The target was a DUF433 domain-containing protein from Halobacteria, possibly a single domain of it: MSSTVQIVKTPDILHGKPRVEGTRVGVLQVGELVRQRQWSISEVADQLGLDDAQVRAATEYYDEHPELMDTLRAQKEARKRSVTQQSQAE

The starting antibody Fv, numbered sequentially along each chain, was: VH: EVQLVESGGGLVQPGGSLRLSCAASGFLLELRNIHWVRQAPGKGLEWVASIGGAEGYIYYADSVKGRFTISADTSKNTAYLQMNSLRAEDTAVYYCARELIDKDTTSIALGYWGQGTLVTVSS VL: DIQMTQSPSSLSASVGDRVTITCRASQSISNLLAWYQQKPGKAPKLLIYSASRLQSGVPSRFSGSRSGTDFTLTISSLQPEDFATYYCQQGSTLPLTFGQGTKVEIK

A model of the two together, with the target as the first chain:
Amino acid sequence: MSSTVQIVKTPDILHGKPRVEGTRVGVLQVGELVRQRQWSISEVADQLGLDDAQVRAATEYYDEHPELMDTLRAQKEARKRSVTQQSQAE
Amino acid sequence: EVQLVESGGGLVQPGGSLRLSCAASGFLLELRNIHWVRQAPGKGLEWVASIGGAEGYIYYADSVKGRFTISADTSKNTAYLQMNSLRAEDTAVYYCARELIDKDTTSIALGYWGQGTLVTVSS
Amino acid sequence: DIQMTQSPSSLSASVGDRVTITCRASQSISNLLAWYQQKPGKAPKLLIYSASRLQSGVPSRFSGSRSGTDFTLTISSLQPEDFATYYCQQGSTLPLTFGQGTKVEIK
């Protein structure tokens, strides 16, 4: 049986970034845990409140779209730097 | 067991500052969205701010924008609310809360709450 | 911002009564509505999310329903521990917005 898990984009959730359908969990977050931090599928599923199939689908999308993931990661890092500078200026 | 513990409340004069802390345990703050919600004495609930641990998105209610700053320190598993230029109308119990994550919902619902910390802004 | 109009502001009821609280959204929020219970001096507790889904550990006498932008919390048989204030909250968009609350009191 093929997976029925879909990766979707909608403007009002995660600013249109790819996510697991039916959730607010982004593909970048899942893929970073599996690929960069080398967590098991089941550990990521447990920590993010997902099924293993959902984690696998997000990871597959992550692997298939490396340039998009690089862009999203850079955007995330820029957002986090902006917050840090604002907090320190206070 | 998921726990959130707020601290840092107290009595402050108008124009003053306070920093609230929300110490999290039983989950990794870097994976979750944290919200601050306040409740003035005898009043209802008012959303204040949120921070996304994963994506880093930050949002503020219009009533606090420019005066409050939300942040997080993942090495301490703690979120913060820096409150500057405090006004009498900021007097409230401040709660931190974590979003519920469910594999079958896109609703923003607050599944876990701390017990709150009281901020009183009075001359 | 999405306004949530909750009614009634208060009600009196006896143990065993069926209690119904309503909440109306100022625009469509799909089913993205949560209900909370708050007892004096305590933090709110999530009861229901996605309009009708019961949070873990919440008794089955609590239920929620939706009709368009109108949402209902029902307590089928009120228990002594259910005397509290109840809030609805839309979870569709930020800022999150709450109804003004419904205080359920002993008759």

No binding measurements enter this account; every structure and outcome was computed.

The outcome of heavy-chain L31Y + Y57G was a large predicted loss of binding relative to the starting design, which served as the template. In CDR-H1, L31 had rested against target L33, W39 and L48, with a backbone hydrogen bond to target Q29. In CDR-H2, Y57 had lain against target H15 and R79 and hydrogen-bonded to target K17 and R79. The variant could not be placed reliably on the target. Crowding a hydrophobic patch and removing an aromatic anchor were both plausible causes.

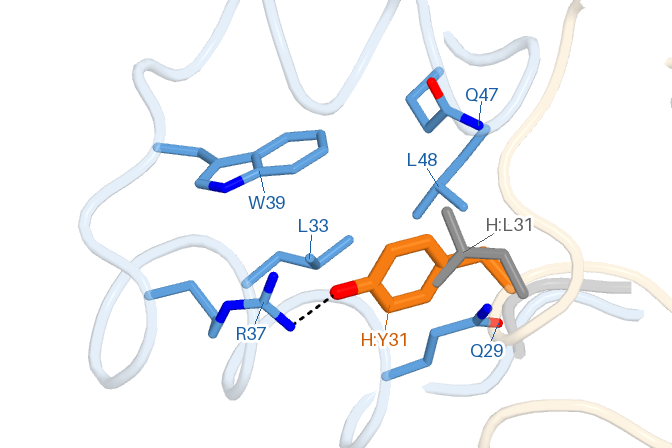
Heavy-chain L31Y beside target L33, W39 and L48, with the old side chain gray, the new one orange and target residues blue. In every panel, a dashed line is a polar contact in that particular model; some don't hold up in repeat predictions, and the text doesn't count them.

For the heavy-chain A54T + T105L variant, the computed strength of binding shrank sharply. Position 54 still met target Q29, while position 105 in CDR-H3 kept its backbone pairing with target G22 and added another with target R24. Heavy-chain Y57 and Y59 also gained packing, so the contacts did not explain the decline.

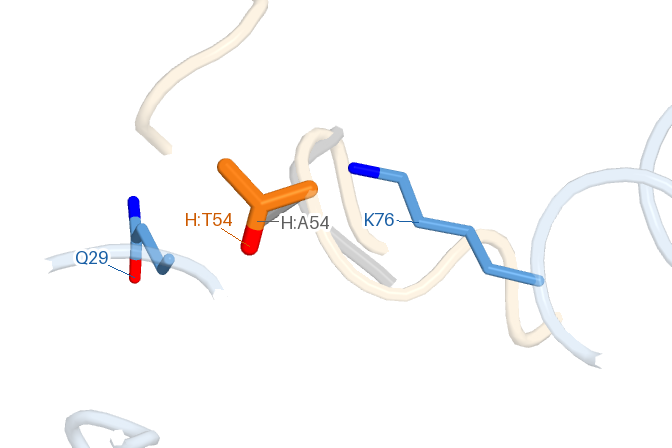
Heavy-chain A54T with target Q29 and K76.

Following heavy-chain A54I + T106L, predicted binding was greatly reduced. I54 stayed against target Q29 and added a backbone hydrogen bond to target K76, and L106 preserved the threonine's contacts with target I13, G22, T23 and R24. However, the backbone hydrogen bonds from heavy-chain G53 to target K80 and from heavy-chain K103 to target Q54 disappeared. The bulkier residues may have shifted both loops.

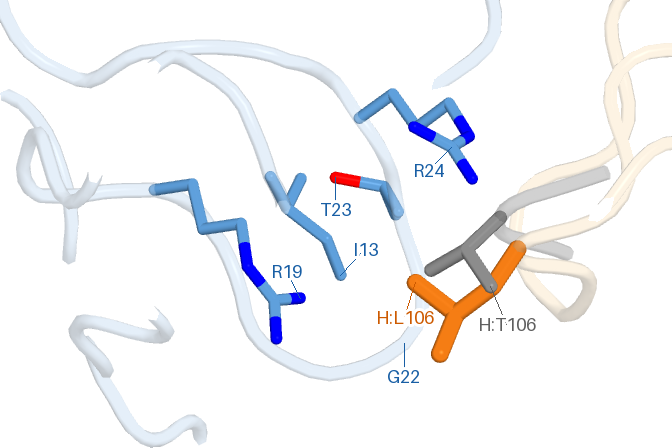
Heavy-chain T106L among target I13, G22, T23 and R24.

With heavy-chain A54S + G56N, the binder likely ranked far below the template. A54 had contacted target Q29, and G56 had only grazed target R79, K80 and V83; the variant had no dependable modelled arrangement. Even serine had now accompanied a large decline at position 54, so bulk alone was an insufficient explanation, and the flexibility of G56 may also have mattered.

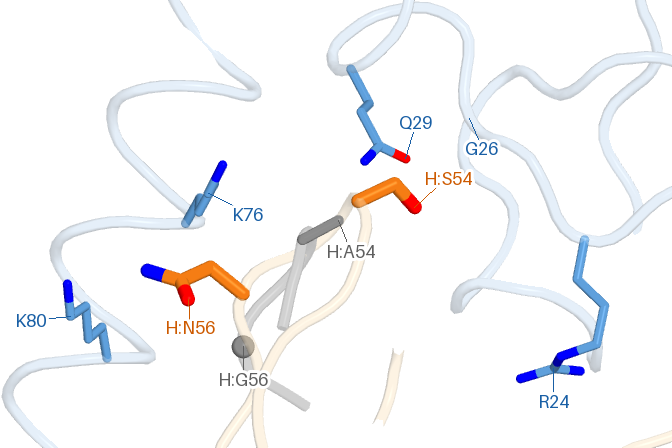
Heavy-chain G56N + A54S near target Q29, K76 and K80.

Given heavy-chain I101L + light-chain S92K, the variant was expected to surpass the template in binding. Position 101 in CDR-H3 exchanged contact with target G49 for contact with target L48, a more substantial hydrophobic partner that leucine's later branch point may have helped it reach. Light-chain K92 in CDR-L3 brushed target R24, where serine had made no lasting contact, and heavy-chain R19 gained a salt bridge to target E90. Their separate contributions were unknown, and both changes entered the template.

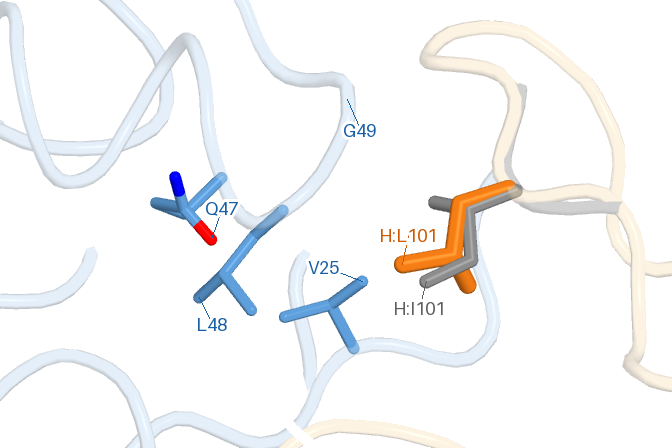
Heavy-chain I101L with target V25, L48 and G49.

Compared with the new template, heavy-chain G56A + L101I was computed to be negative for binding. A56 settled against target K80, but heavy-chain G53 lost its backbone hydrogen bond to that residue, while heavy-chain A54 gained one to target K76. The restored I101 only skimmed target V25 and L48. This was consistent with a preference for leucine, although the rearranged CDR-H2 could equally have been responsible.

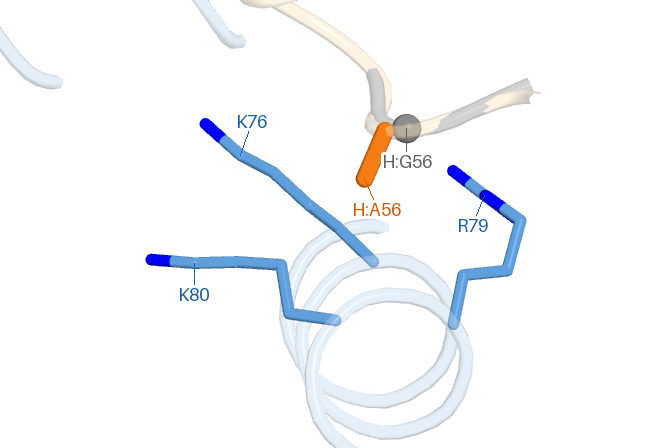
Heavy-chain G56A beside target K76, R79 and K80.

The outcome of heavy-chain Y57K + Y59H was a steep fall in predicted binding. Y57 had engaged target H15, K17 and R79, and Y59 had hydrogen-bonded to target H15. No trustworthy complex emerged for the variant. Lysine gave up the aromatic ring and brought positive charge toward a basic patch, a likely mismatch.

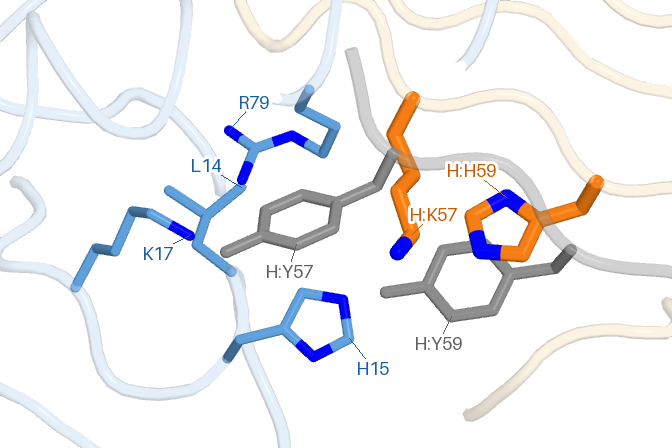
Heavy-chain Y57K + Y59H with target H15, K17 and R79.

For the heavy-chain G53D + Y57M variant, modelled binding weakened greatly. D53 replaced a backbone hydrogen bond to target K80 with a salt bridge, while M57 retained contact with target H15 but not K17 or R79. Heavy-chain G56 gained a backbone hydrogen bond to target R79, but the salt bridges of heavy-chain E55 and R19 were lost, as was the hydrogen bond from heavy-chain T106 to target R24. The new charge pair apparently could not offset these losses.

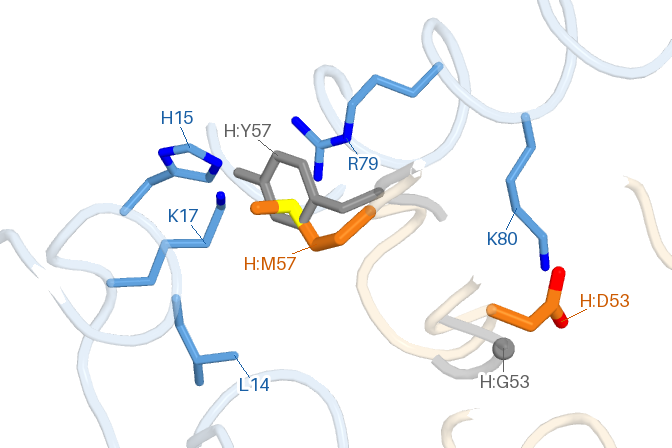
Heavy-chain Y57M + G53D near target H15, K17, R79 and K80.

Following heavy-chain G56D + D102L, predicted binding dropped steeply. D56 formed a salt bridge with target K17 and leaned on target K76, whereas position 102 remained marginal. Meanwhile, heavy-chain G53, A54 and E55 lost their hydrogen bond, packing and salt bridge with target K80, Q29 and R79, respectively. An acid suited this basic surface in principle, but seemed to displace the loop carrying it.

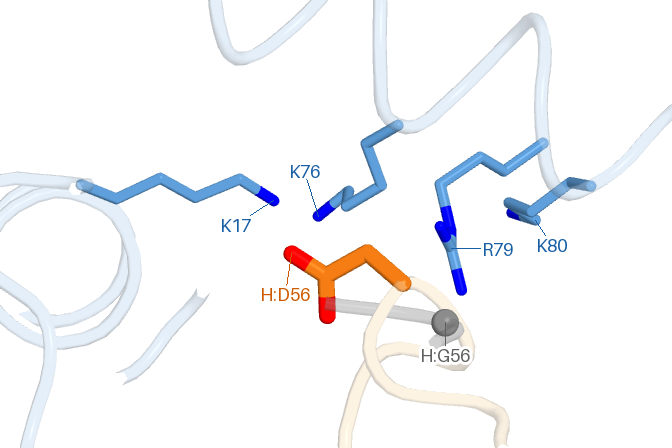
Heavy-chain G56D among target K17, K76, R79 and K80.

With heavy-chain D104Y + I108W, the binder likely ranked below the template. The large rings found no new partners: position 104 still just reached target G22, and position 108 still lay against target R24. The heavy-chain R19 salt bridge and the hydrogen bond from heavy-chain K103 to target Q54 were lost, suggesting that the added bulk had disturbed the fit.

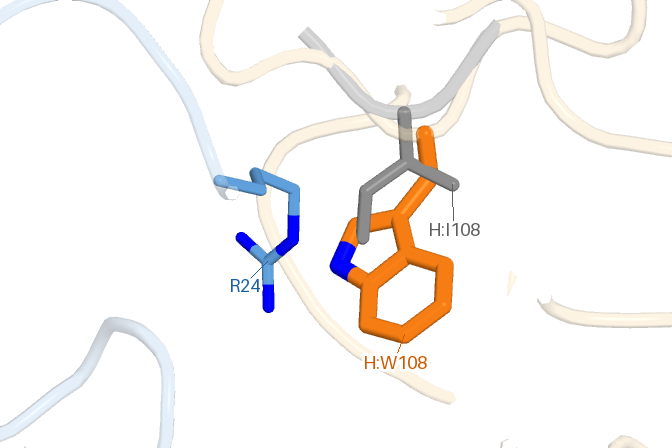
Heavy-chain I108W against target R24.

Given heavy-chain L28F + R32H, the variant was expected to bind more strongly than the template. F28 kept the leucine's contact with target W39, and pairing two aromatic rings may have improved it. H32 gave up the arginine's hydrogen bond to the backbone of target Q47 and made only slight contact there, so that bond appeared dispensable. Both CDR-H1 changes were carried forward.

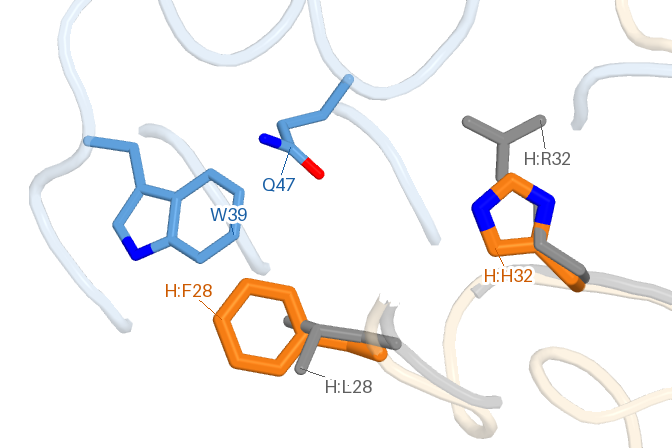
Heavy-chain L28F + R32H with target W39 and Q47.

Against this template, heavy-chain N33S + K103P was computed to be strongly negative for binding. N33 had had no persistent target contact, but K103 had paired with the backbone of target G49, rested on target D51 and hydrogen-bonded through its backbone to target Q54. The variant's placement was uncertain. Proline lacks an amide hydrogen and restricts the backbone, making it the likelier cause.

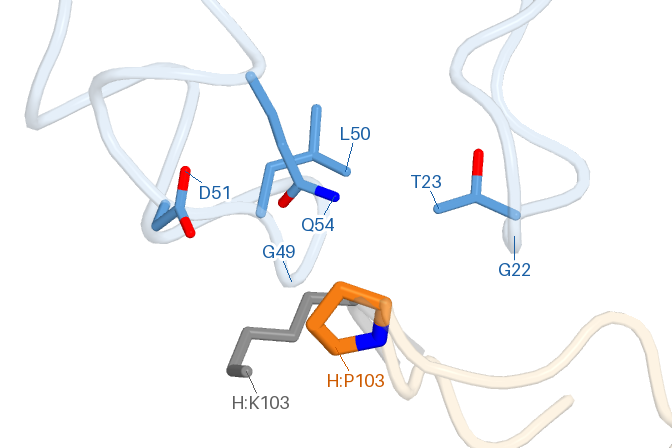
Heavy-chain K103P near target G49, D51 and Q54.

The outcome of heavy-chain G53N + K103P was a large predicted loss of binding. N53 preserved the backbone hydrogen bond to target K80. P103 kept the bond to target Q54 but lost both target G49 and D51, supporting the inference that this target loop needed a backbone hydrogen-bond donor and a longer side chain.

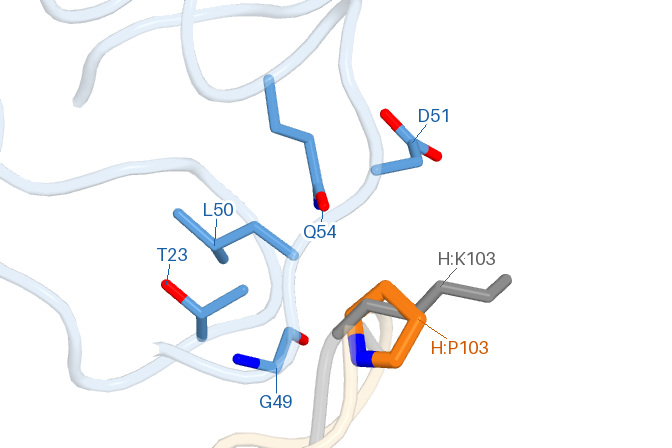
Heavy-chain K103P with target G49, L50, D51 and Q54.

For the heavy-chain I58T + K103P variant, the computed strength of binding diminished greatly. T58 still contacted target V83, while P103 again lost target G49 and D51. Heavy-chain L101 picked up contact with target G49, but heavy-chain T106 lost its hydrogen bond to target R24. Similar declines with different partner changes implicated the proline, although it was never tested alone.

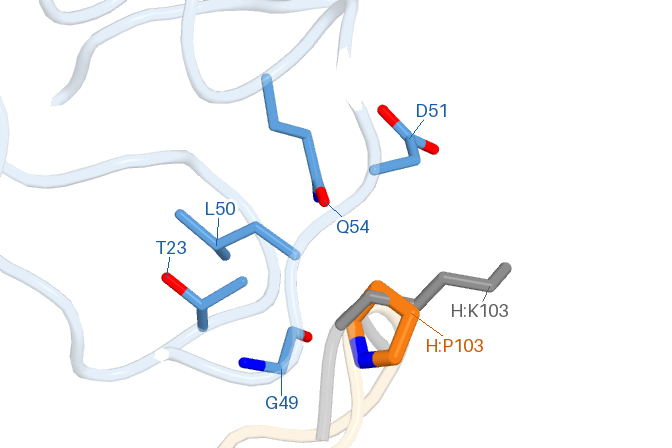
Heavy-chain K103P beside target T23, G49, D51 and Q54.

Following heavy-chain G53Q + L101F, predicted binding was reduced. Q53 maintained the backbone hydrogen bond to target K80, and F101 remained against target L48. The unchanged contacts offered no explanation.

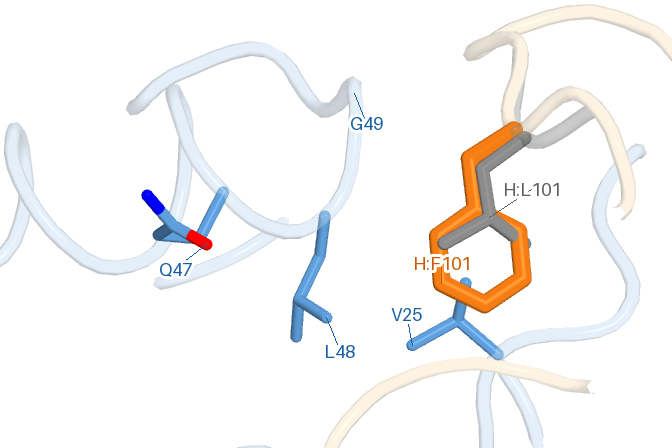
Heavy-chain L101F with target V25, Q47, L48 and G49.

With heavy-chain F28L + L101F, the binder likely ranked beneath the template. L28 still met target W39, and F101 reached target V25 as well as L48. Despite that broader contact, phenylalanine may have fitted position 101 less well than leucine, though the loss of the ring at position 28 could also have contributed.

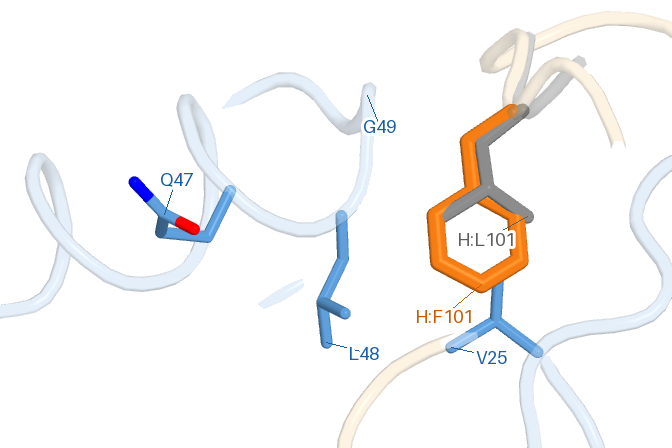
Heavy-chain L101F near target V25 and L48.

Given heavy-chain Y57H + Y59N, the variant was expected to fall short of the template in binding. H57 reproduced the tyrosine's contacts with target H15, K17 and R79, and heavy-chain E55 gained packing against target K17, but the shorter N59 lost the hydrogen bond to target H15. Retaining a ring may explain why this decline was milder than those involving glycine, lysine or methionine at position 57.

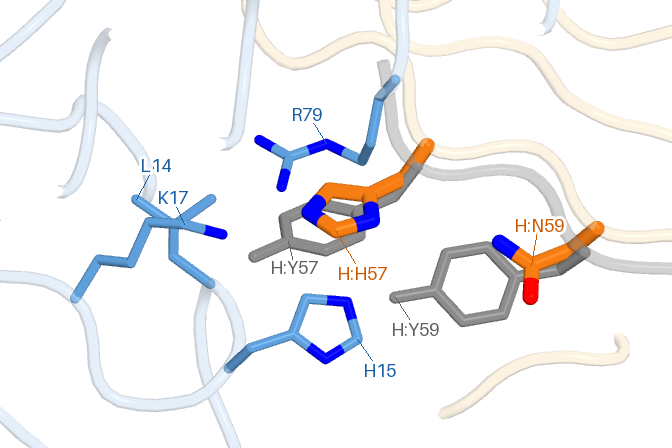
Heavy-chain Y57H + Y59N with target H15, K17 and R79.

Relative to the template, heavy-chain S107V + G111L was computed to be positive for binding. S107 had grazed target R24, and neither V107 nor either residue at position 111 contacted the target consistently. The contacts thus did not account for the gain, which may have reflected a steadier CDR-H3 conformation. Both changes were retained.

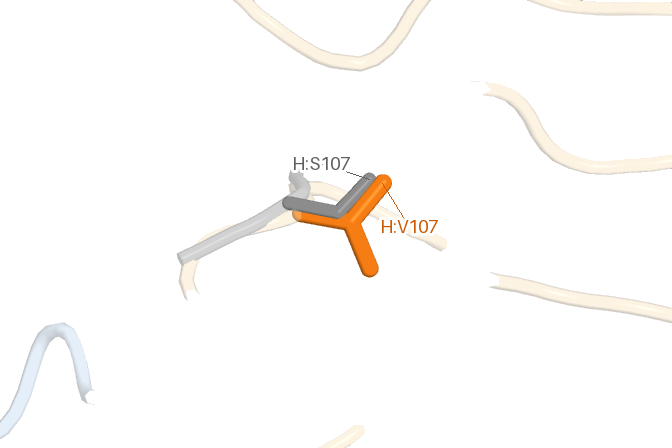
Heavy-chain S107V, with no target residue close enough to be drawn.

The best design combined heavy-chain L28F + R32H + I101L + S107V + G111L with light-chain S92K. It had a confidently modelled interface and was predicted to bind far better than the starting design.

Its sequence was: VH: EVQLVESGGGLVQPGGSLRLSCAASGFFLELHNIHWVRQAPGKGLEWVASIGGAEGYIYYADSVKGRFTISADTSKNTAYLQMNSLRAEDTAVYYCARELLDKDTTVIALLYWGQGTLVTVSS VL: DIQMTQSPSSLSASVGDRVTITCRASQSISNLLAWYQQKPGKAPKLLIYSASRLQSGVPSRFSGSRSGTDFTLTISSLQPEDFATYYCQQGKTLPLTFGQGTKVEIK

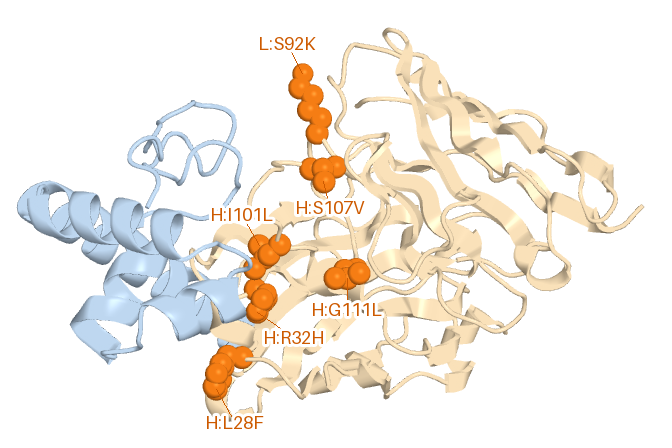
The whole final complex, with the target pale blue, the binder pale orange and side chains differing from the start as orange spheres.

The predictions favored an interface carried by the heavy-chain loops, although paired changes left each individual preference an inference. In CDR-H1, they favored aromatic F28 and aliphatic L31 around target W39 and L33, with acidic E30 opposite target R37. In CDR-H2, they favored small G53, A54 and G56 near target Q29 and K80, acidic E55 against target R79, hydrophobic I58 on target V83, and tyrosines at 57 and 59 for the surface around target H15 and K17. In CDR-H3, they favored leucine at 101 against target L48, K103 along target G49 to Q54, and modestly sized T105, T106 and I108 along target G22 to R24. They weighed against proline at heavy-chain 103, replacing the small CDR-H2 residues or either tyrosine, adding large rings to CDR-H3, and gaining a salt bridge at the expense of established contacts.